# Swapping side chains in an antibody Fv against a Streptomyces GIY-YIG nuclease

The starting design was an antibody Fv that sat across strands, helices and loops of a GIY-YIG nuclease family protein from Streptomyces. All structures and effects on binding described here were computed by a structure prediction model, and none was measured in a laboratory.

Target, possibly a single domain of the protein: MLVHNCNKNQGIYVFNDLTKPGHVYVGKTNDFNVRLAKHIQLGRLADKADAICVHVCGDDTELRITEHIFKDQFQKMGIKLSSGIEGYGRNLYNARKYAVQLELPFEK

Starting design: VH: EVQLLESGGDLIQPGGSLRLSCAASGVSISLYSMSWVRQAPGKGLEWVSIINVEGNTHYADSVKGRFTISRDNSKNTLYLQMHSLRAEDTAVYYCARNRVFNPLGVWGKGTTVTVSS VL: DIVMTQSPSFLSASVGDRVTITCRASQGIGYFVAWYQQKPGKAPKLLIQAFNSLRSGVPSRFSGSGSGTEFTLTISSLQPEDFATYYCQQVLSYPLTFGQGTKVEIK

Computed backbone of the complex, before any changes:
């Protein structure tokens, strides 16, 4: 029985949000192609190739934590986000646990 | 289809002035950061300048005070106004559109500036 | 200014070889590096963007790795069309400096 299948189409995506100029959209997905196509329909993204896609192995919990790590780090860098950080306290603890795996500039 | 086309490169004497243009199609440049990058003959790439969505500008130290980046959103055109040109400004000048976090995903074909006596 | 230093400056390899190009940043830049390919007489082409993300449409034989101060572009099986000069660029802070380039020749 597969418990943790590494889906090559899942992970974190990042792009300039065309509906909020100067803001960066950060999201998670189990399917980059499907999710980016929806953002194109909404006018947030012009082309799938305009997004940075970072593959993440793991379940939905690991995706949520990784998304939180990206949002937290970008805010610390002064990047304006299209949306805020959810579940800050709990997700921050888990974000620091996984930050080593991504080699992001997090404190240990 | 996004396309960038530079123009205005010329042969000019040291101390002269020149304005480069970059006409964009297939996208509104008002929604993106835009950059100029240059390459001297036989040399590597040198980042020159950027204008972000908010209109803030940044320059390489080698051109600061002499070059001005600007854009006209109604003409969908990026500009590089160059003053006090020097021999070392001789290069192909590329217009490019920045992606999220500043990588340059769309490039023009370049326009050549030659500064020579 | 963050200085980007590439090695080697020049590389000669055979078709099918695994090719590795290294770029070192003078200070930590996290994952904020990009890699470009430039063929003679042409504008550069973005291959790898931040977070070692391969740009859509770039062949899978290209990959990026590393973070912090040391970064690597790898071509797993060199093809004749990969003859080009390769540049890294730090994309964290202005000025957005390039490495000096690595010219790859195919024997």
């Amino acid at each position: 029985m597969l418990v943790h299948n590494c889906n090559k189409n899942q992970g974190i995506y990042v792009f300039n949000d065309l509906t909020k100029p100067g803001h960066v959209y950060v999201g998670k997905t189990n399917d980059f192609n499907v999710r980016l196509a929806k953002h194109i329909q909404l006018g947030r993204l012009a082309d799938k190739a305009d997004a940075i896609c970072v593959h993440v192995c793991g379940d939905d919990t690991e995706l949520r934590i990784t998304e939180h790590i990206f949002k937290d780090q970008f805010q610390k860098m002064g990047i304006k986000l299209s949306s805020g950080i959810e579940g800050y306290g709990r997700n921050l603890y888990n974000a620091r646990k996984y930050a080593v795996q991504l080699e992001l500039p997090f404190e240990k | 289809e996004v396309q960038l086309l530079e123009s205005g490169g010329d042969l000019i004497q040291p101390g002269g002035s020149l304005r480069l243009s970059c006409a964009a199609s297939g996208v509104s440049i008002s929604l993106y950061s835009m950059s100029w990058v240059r390459q001297a003959p036989g040399k590597g790439l040198e980042w020159v300048s950027i204008i972000n969505v908010e209109g803030n500008t940044h320059y390489a130290d080698s051109v600061k005070g002499r070059f001005t980046i600007s854009r006209d959103n109604s003409k969908n055109t990026l500009y590089l106004q160059m003053h006090s040109l020097r021999a070392e400004d001789t290069a192909v000048y590329y217009c490019a559109r920045n992606r999220v976090f500043n990588p340059l995903g769309v490039w023009g074909k370049g326009t050549t500036v030659t500064v020579s006596s | 200014d963050i200085v980007m230093t590439q090695s080697p400056s020049f590389l000669s390899a055979s078709v099918g070889d695994r090719v590795t190009i290294t770029c070192r940043a003078s200070q930590g830049i996290g994952y904020f590096v990009a890699w470009y390919q430039q063929k003679p007489g042409k504008a550069p082409k973005l291959l790898i963007q931040a977070f070692n993300s391969l740009r859509s449409g770039v062949p899978s034989r290209f990959s990026g790795s590393g973070s912090g101060t040391e970064f690597t572009l790898t071509i797993s099986s060199l093809q004749p069309e990969d003859f080009a000069t390769y540049y890294c660029q730090q994309v964290l802070s202005y000025p957005l400096t390039f490495g000096q380039g690595t010219k790859v020749e195919i024997k």

The prefixes H: and L: mark the binder's heavy and light chains, and residues without a prefix belong to the target. Numbering runs sequentially along each chain and follows no antibody scheme.

In CDR-H3, H:V100 and H:F101 rested on a largely hydrophobic surface around V14 and I52, while H:R97 and H:R99 formed salt bridges with D50. The other heavy-chain loops reached L18, P21, G22 and K80. From the light chain, L:F51 lay against V54, F70 and F74, L:F32 met M77, and L:Y31 touched the target's C-terminal tail.

## Design 1: L:Y31I

Isoleucine replaced the CDR-L1 tyrosine that lay against E103 and L104. The result was a far poorer predicted binder than the start, which remained the working design. The Fv could no longer be placed reliably on the target, perhaps because a branched aliphatic side chain cannot support the tail as a broad ring does.

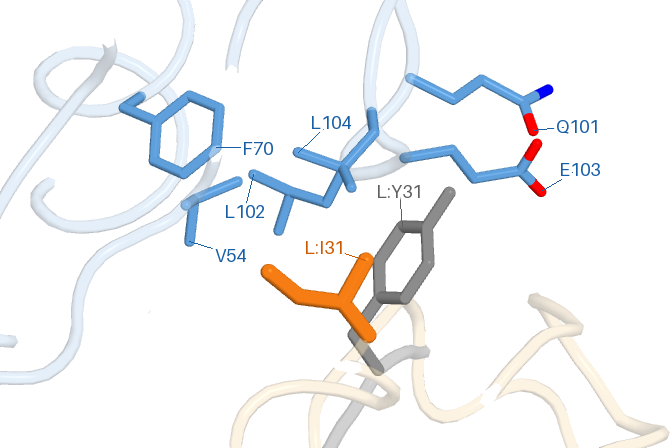
L:Y31I is shown with the old side chain in gray, the new one in orange and target residues, including E103 and L104, in blue. Dashes in these pictures mark polar contacts in a single prediction; a bond that most other predictions lack is treated as absent in the text.

## Design 2: H:R99T/L:S53T

Besides pairing with D50, H:R99 had hydrogen-bonded to the backbone of A49 and A51. L:S53, in CDR-L2, had bonded to the backbone of C53. Threonine at both positions gave a better predicted binder, which became the working design.

H:T99 hydrogen-bonded to the D50 backbone, L:T53 leaned on I52 and V54, and L:R55 gained a bond to the A49 backbone. Removing the long arginine may have let L:R55 approach, though the paired swaps leave the credit uncertain.

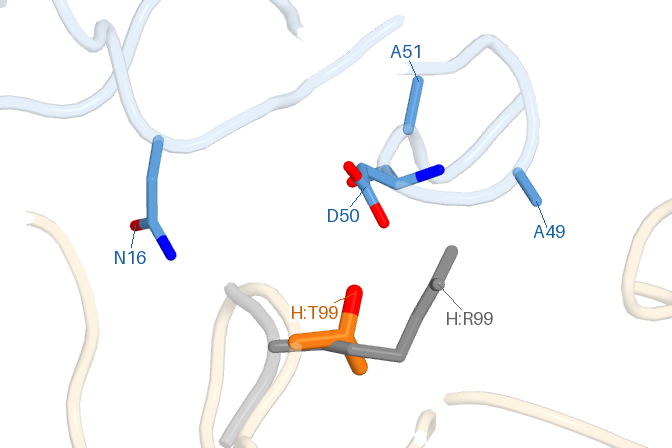
H:R99T is shown beside target residues N16, A49, D50 and A51.

## Design 3: L:I29L/L:F51E

L:I29 in CDR-L1 had only grazed P105, whereas L:F51 in CDR-L2 had nestled among V54, F70, F74 and L104. With leucine and glutamate in their places, the design was a much poorer predicted binder and was dropped. No dependable arrangement of the complex emerged. Burying a charge in a hydrophobic patch is the likelier cause, although neither swap was tested alone.

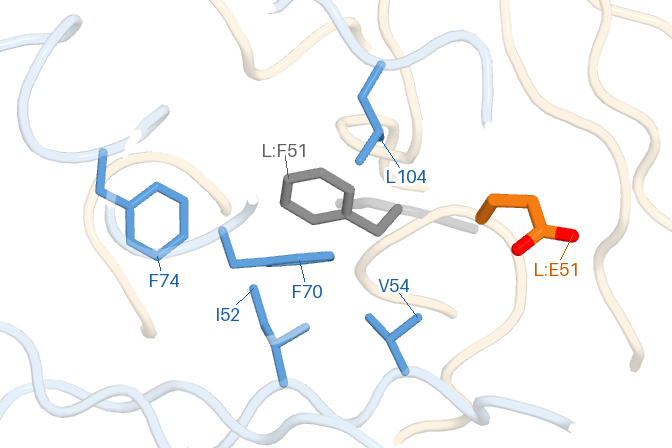
L:F51E is shown with target residues I52, V54, F70, F74 and L104.

## Design 4: H:V100T

This swap put threonine in place of the CDR-H3 valine surrounded by V14, F15, N16, V24 and I52. It made a far poorer predicted binder, so valine stayed. The binding position became uncertain. Threonine has nearly valine's shape but trades a methyl for a hydroxyl, which suggests that this site poorly repays the cost of taking a polar group out of water.

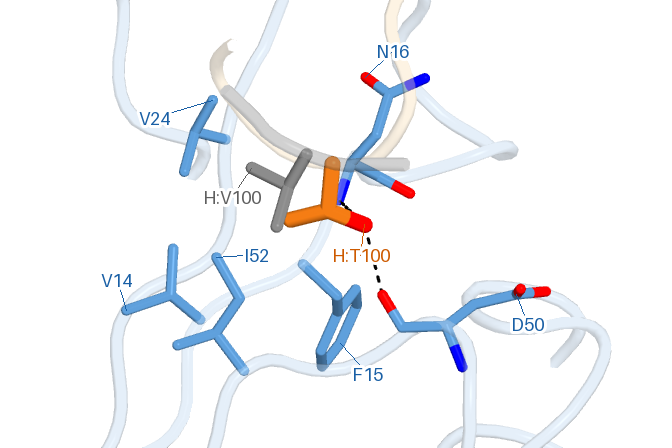
H:V100T is shown among target residues including V14, F15, N16, V24 and I52.

## Design 5: H:T99S/L:A50P

Serine replaced H:T99, which had bonded to the D50 backbone, and proline replaced L:A50, a CDR-L2 residue in faint contact with I52. A much poorer predicted binder resulted, and neither swap was kept. The complex was too uncertain for its contacts to be read. Proline may have distorted the backbone next to L:F51, but an effect of the serine cannot be excluded.

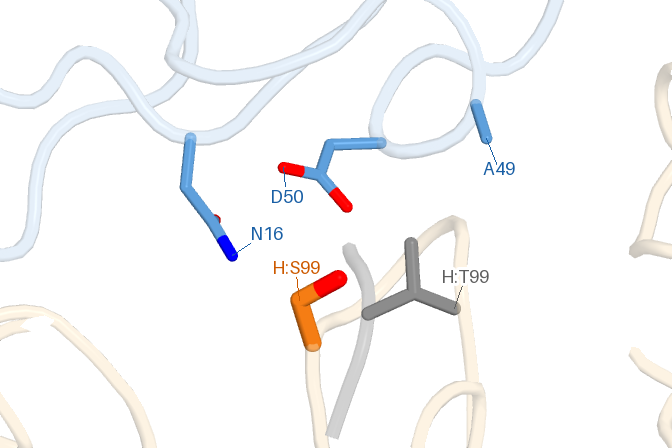
H:T99S is shown near target residues N16, A49 and D50, with the variant laid onto the earlier design's pose.

## Design 6: L:Y31L

The tyrosine against E103 and L104 was now exchanged for leucine. This design was a far poorer predicted binder than the working design and was set aside. As with isoleucine, no reliable placement was found. Moving the branch point did not help, pointing to the loss of tyrosine's ring or hydroxyl as the shared problem.

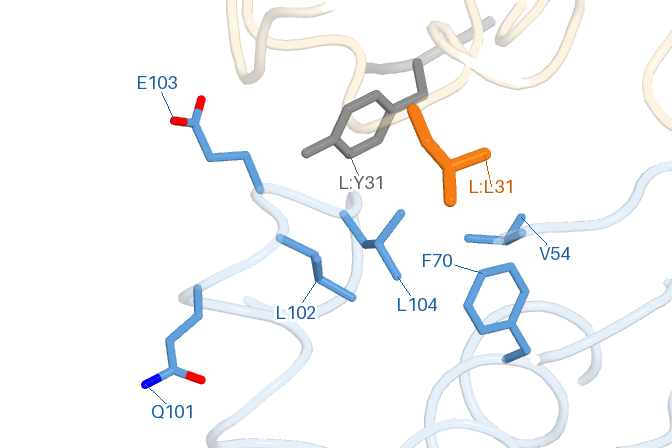
L:Y31L is shown with target residues V54, F70 and Q101 through L104.

## Design 7: L:T53F

Phenylalanine took the place of the CDR-L2 threonine resting on I52 and V54. The swap yielded a much poorer predicted binder and was discarded.

The ring still reached both residues, but the Fv shifted: H:V100 lost V14, and L:F51 lost V54 and F70. The extra bulk probably pushed these side chains out of position. A swap can preserve its own contacts while disrupting others.

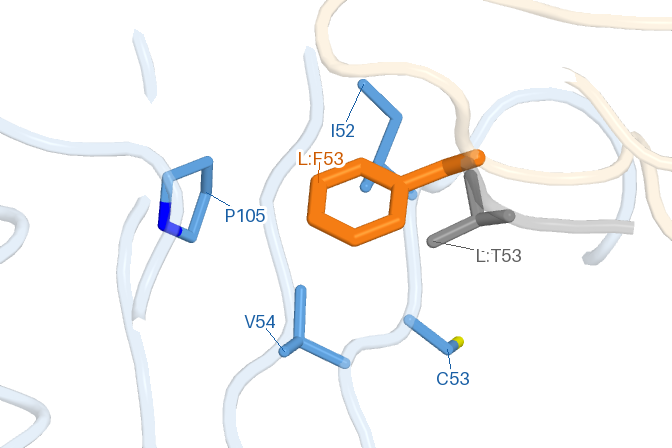
L:T53F is shown beside target residues I52, C53, V54 and P105.

## Design 8: H:S28T/L:S93R

Serines in CDR-H1 and CDR-L3, neither in steady contact with the target, became threonine and arginine. Together the swaps produced a better predicted binder, and both joined the working design. The new side chains made no lasting contact either, so the contacts do not explain the gain or show which swap mattered.

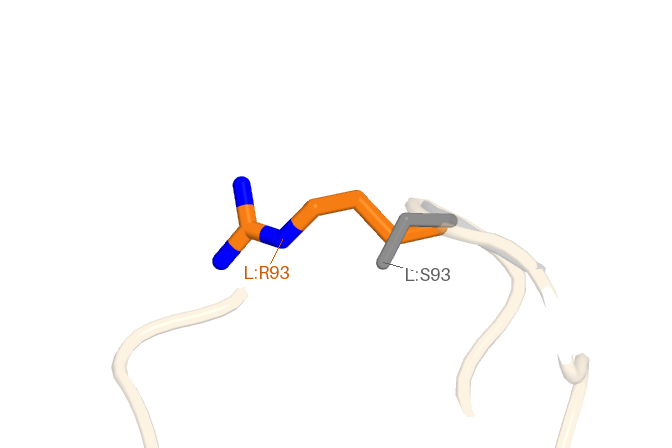
L:S93R is shown with no target residue close enough to be drawn.

## Design 9: H:Y32L/L:Y31N

H:Y32 in CDR-H1 had rested against L18, and L:Y31 by now lay against P105 and F106. Changing them to leucine and asparagine left a far poorer predicted binder, so both tyrosines were retained. The Fv had no well-defined position on the target. Loss of aromatic surface is a plausible reason, consistent with the earlier L:Y31 swaps, but the share due to H:Y32L is unknown.

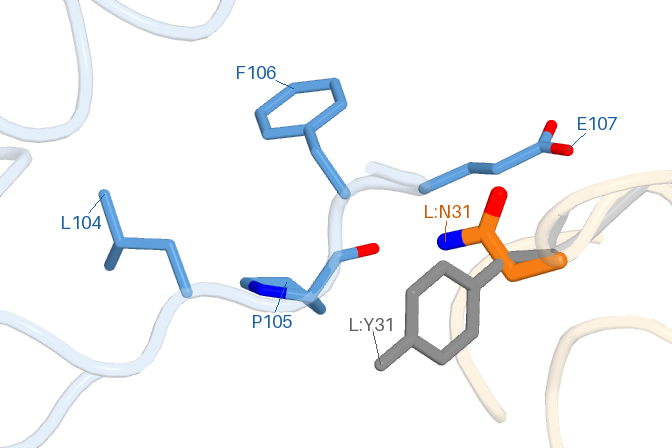
L:Y31N is shown near target residues L104 through E107, with the variant laid onto the earlier design's pose.

## Design 10: L:F32V

Valine replaced the CDR-L1 phenylalanine that touched M77. The design was a much poorer predicted binder and went no further. L:V32 lost M77 and merely brushed P105. Methionine fits well against aromatic rings, and valine, though also hydrophobic, was probably too short to reach it.

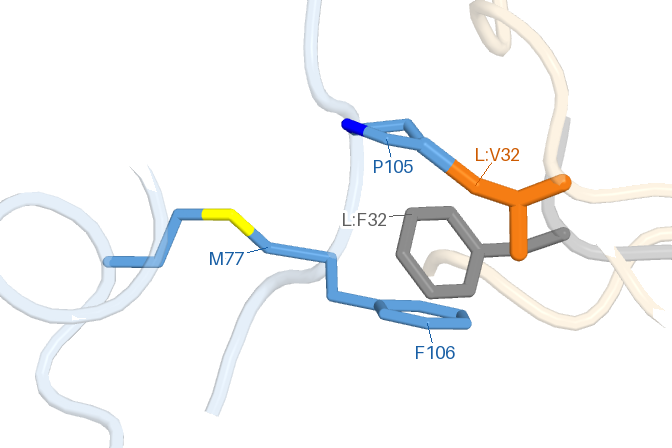
L:F32V is shown with target residues M77, P105 and F106.

## Design 11: L:T53S

The threonine against I52 and V54 was returned to the original serine. This made a better predicted binder, which took over as the working design.

L:S53 kept contact with I52 and recovered its hydrogen bond to the C53 backbone. A small hydroxyl side chain seems to fit this strand best. The result also suggests that H:R99T drove the gain in design 2, although the surrounding sequence had since changed.

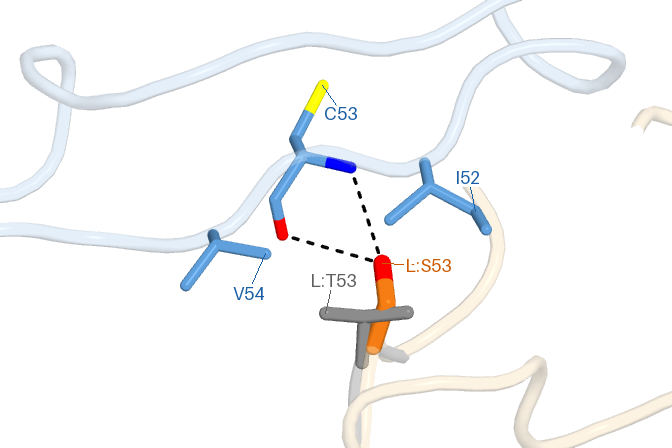
L:T53S is shown alongside target residues I52, C53 and V54.

## Design 12: L:R55N

L:R55 in CDR-L2 had lain against A49, bonded to its backbone and formed a salt bridge with D50. Asparagine here gave a far poorer predicted binder, and arginine stayed. L:N55 made only glancing contact with A49, presumably lacking both the reach and the charge to hold this part of the target.

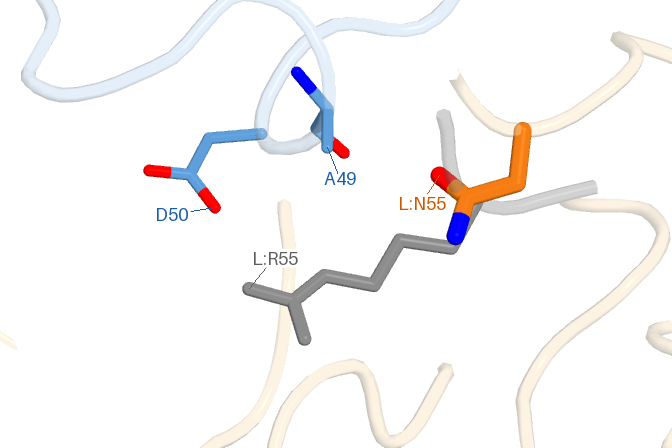
L:R55N is shown with target residues A49 and D50.

## Design 13: H:V53T/H:V100I

H:V53 in CDR-H2 had touched P21, while H:V100 occupied its site among V14, F15, N16, V24 and I52. Swapping them for threonine and isoleucine made a poorer predicted binder, which was not carried forward.

H:T53 only skimmed G22. H:I100 kept all of valine's neighbours, but the H:T99 backbone lost a hydrogen bond it had been making to N16. Either the missing P21 contact or a nudge to CDR-H3 from the larger isoleucine could account for the decline.

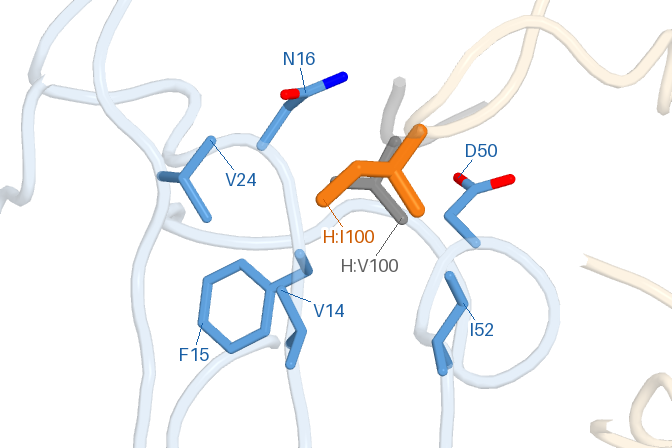
H:V100I is shown among target residues including V14, F15, N16, V24 and I52.

## Design 14: L:R55I

Isoleucine replaced the arginine that engaged A49 and D50. The outcome was a much poorer predicted binder, leaving the working design unchanged. L:I55 had no consistent contact with the target, and the framework residue L:Q49 lost its hydrogen bond to the A49 backbone. With polar and hydrophobic replacements both faring badly, arginine's length and charge appear to be what mattered.

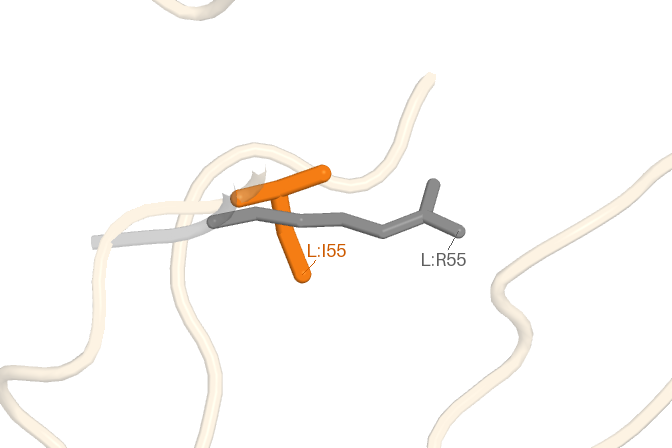
L:R55I is shown with the old binder laid onto the new pose and no target residue near enough to be drawn.

## Design 15: H:T99N

H:T99, whose backbone bonded to N16, became asparagine. The design was about as good a predicted binder as the working design, and threonine was kept. H:N99 made only light contact with N16, A49 and D50, suggesting that the interface depended little on threonine in particular.

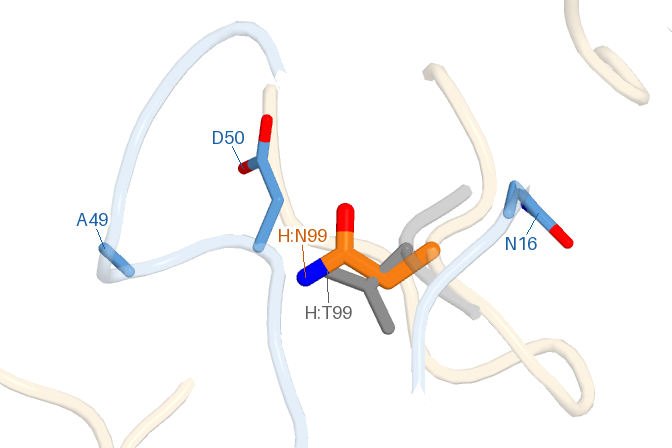
H:T99N is shown beside target residues N16, A49 and D50.

## The final design: H:S28T/H:R99T/L:S93R

Design 11 was the best overall and a far better predicted binder than the start. Of its swaps relative to the start, only H:R99T sat at a position in steady contact with the target.

Final design: VH: EVQLLESGGDLIQPGGSLRLSCAASGVTISLYSMSWVRQAPGKGLEWVSIINVEGNTHYADSVKGRFTISRDNSKNTLYLQMHSLRAEDTAVYYCARNTVFNPLGVWGKGTTVTVSS VL: DIVMTQSPSFLSASVGDRVTITCRASQGIGYFVAWYQQKPGKAPKLLIQAFNSLRSGVPSRFSGSGSGTEFTLTISSLQPEDFATYYCQQVLRYPLTFGQGTKVEIK

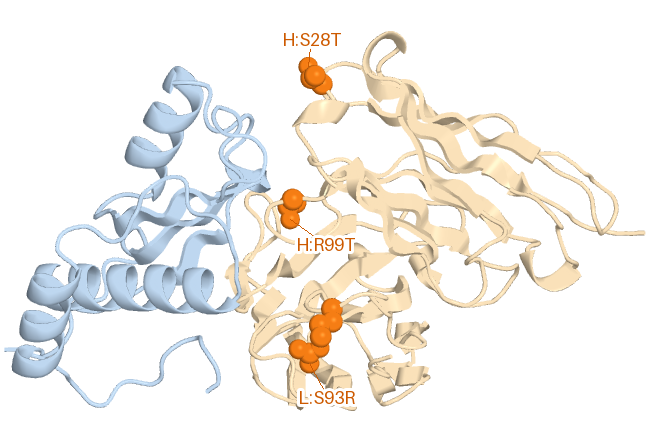
The whole final complex is shown with the target in pale blue, the binder in pale orange and the side chains that differ from the start as orange spheres.

## What this target wants from a binder

The predictions favor a hydrophobic center: H:V100 among V14, V24 and I52, H:F101 against V14, I52, F74 and I79, and L:F51 over V54, F70 and F74. H:F101 was never varied, so its role is inferred from contacts. Aromatic side chains are preferred alongside, with L:Y31 on the tail and L:F32 on M77.

At the polar edge, the predictions favor the long, positive L:R55, which joined H:R97 at D50, and the small L:S53 at the C53 backbone. A compact neutral residue, threonine or asparagine, appears preferable to the original H:R99. H:T28 and L:R93 were favored as a pair, for reasons the contacts leave open.

The computed outcomes argue against putting polar or charged groups in the hydrophobic center, removing the CDR-L1 rings, adding bulk at L:S53, or replacing L:R55 with a shorter, uncharged side chain.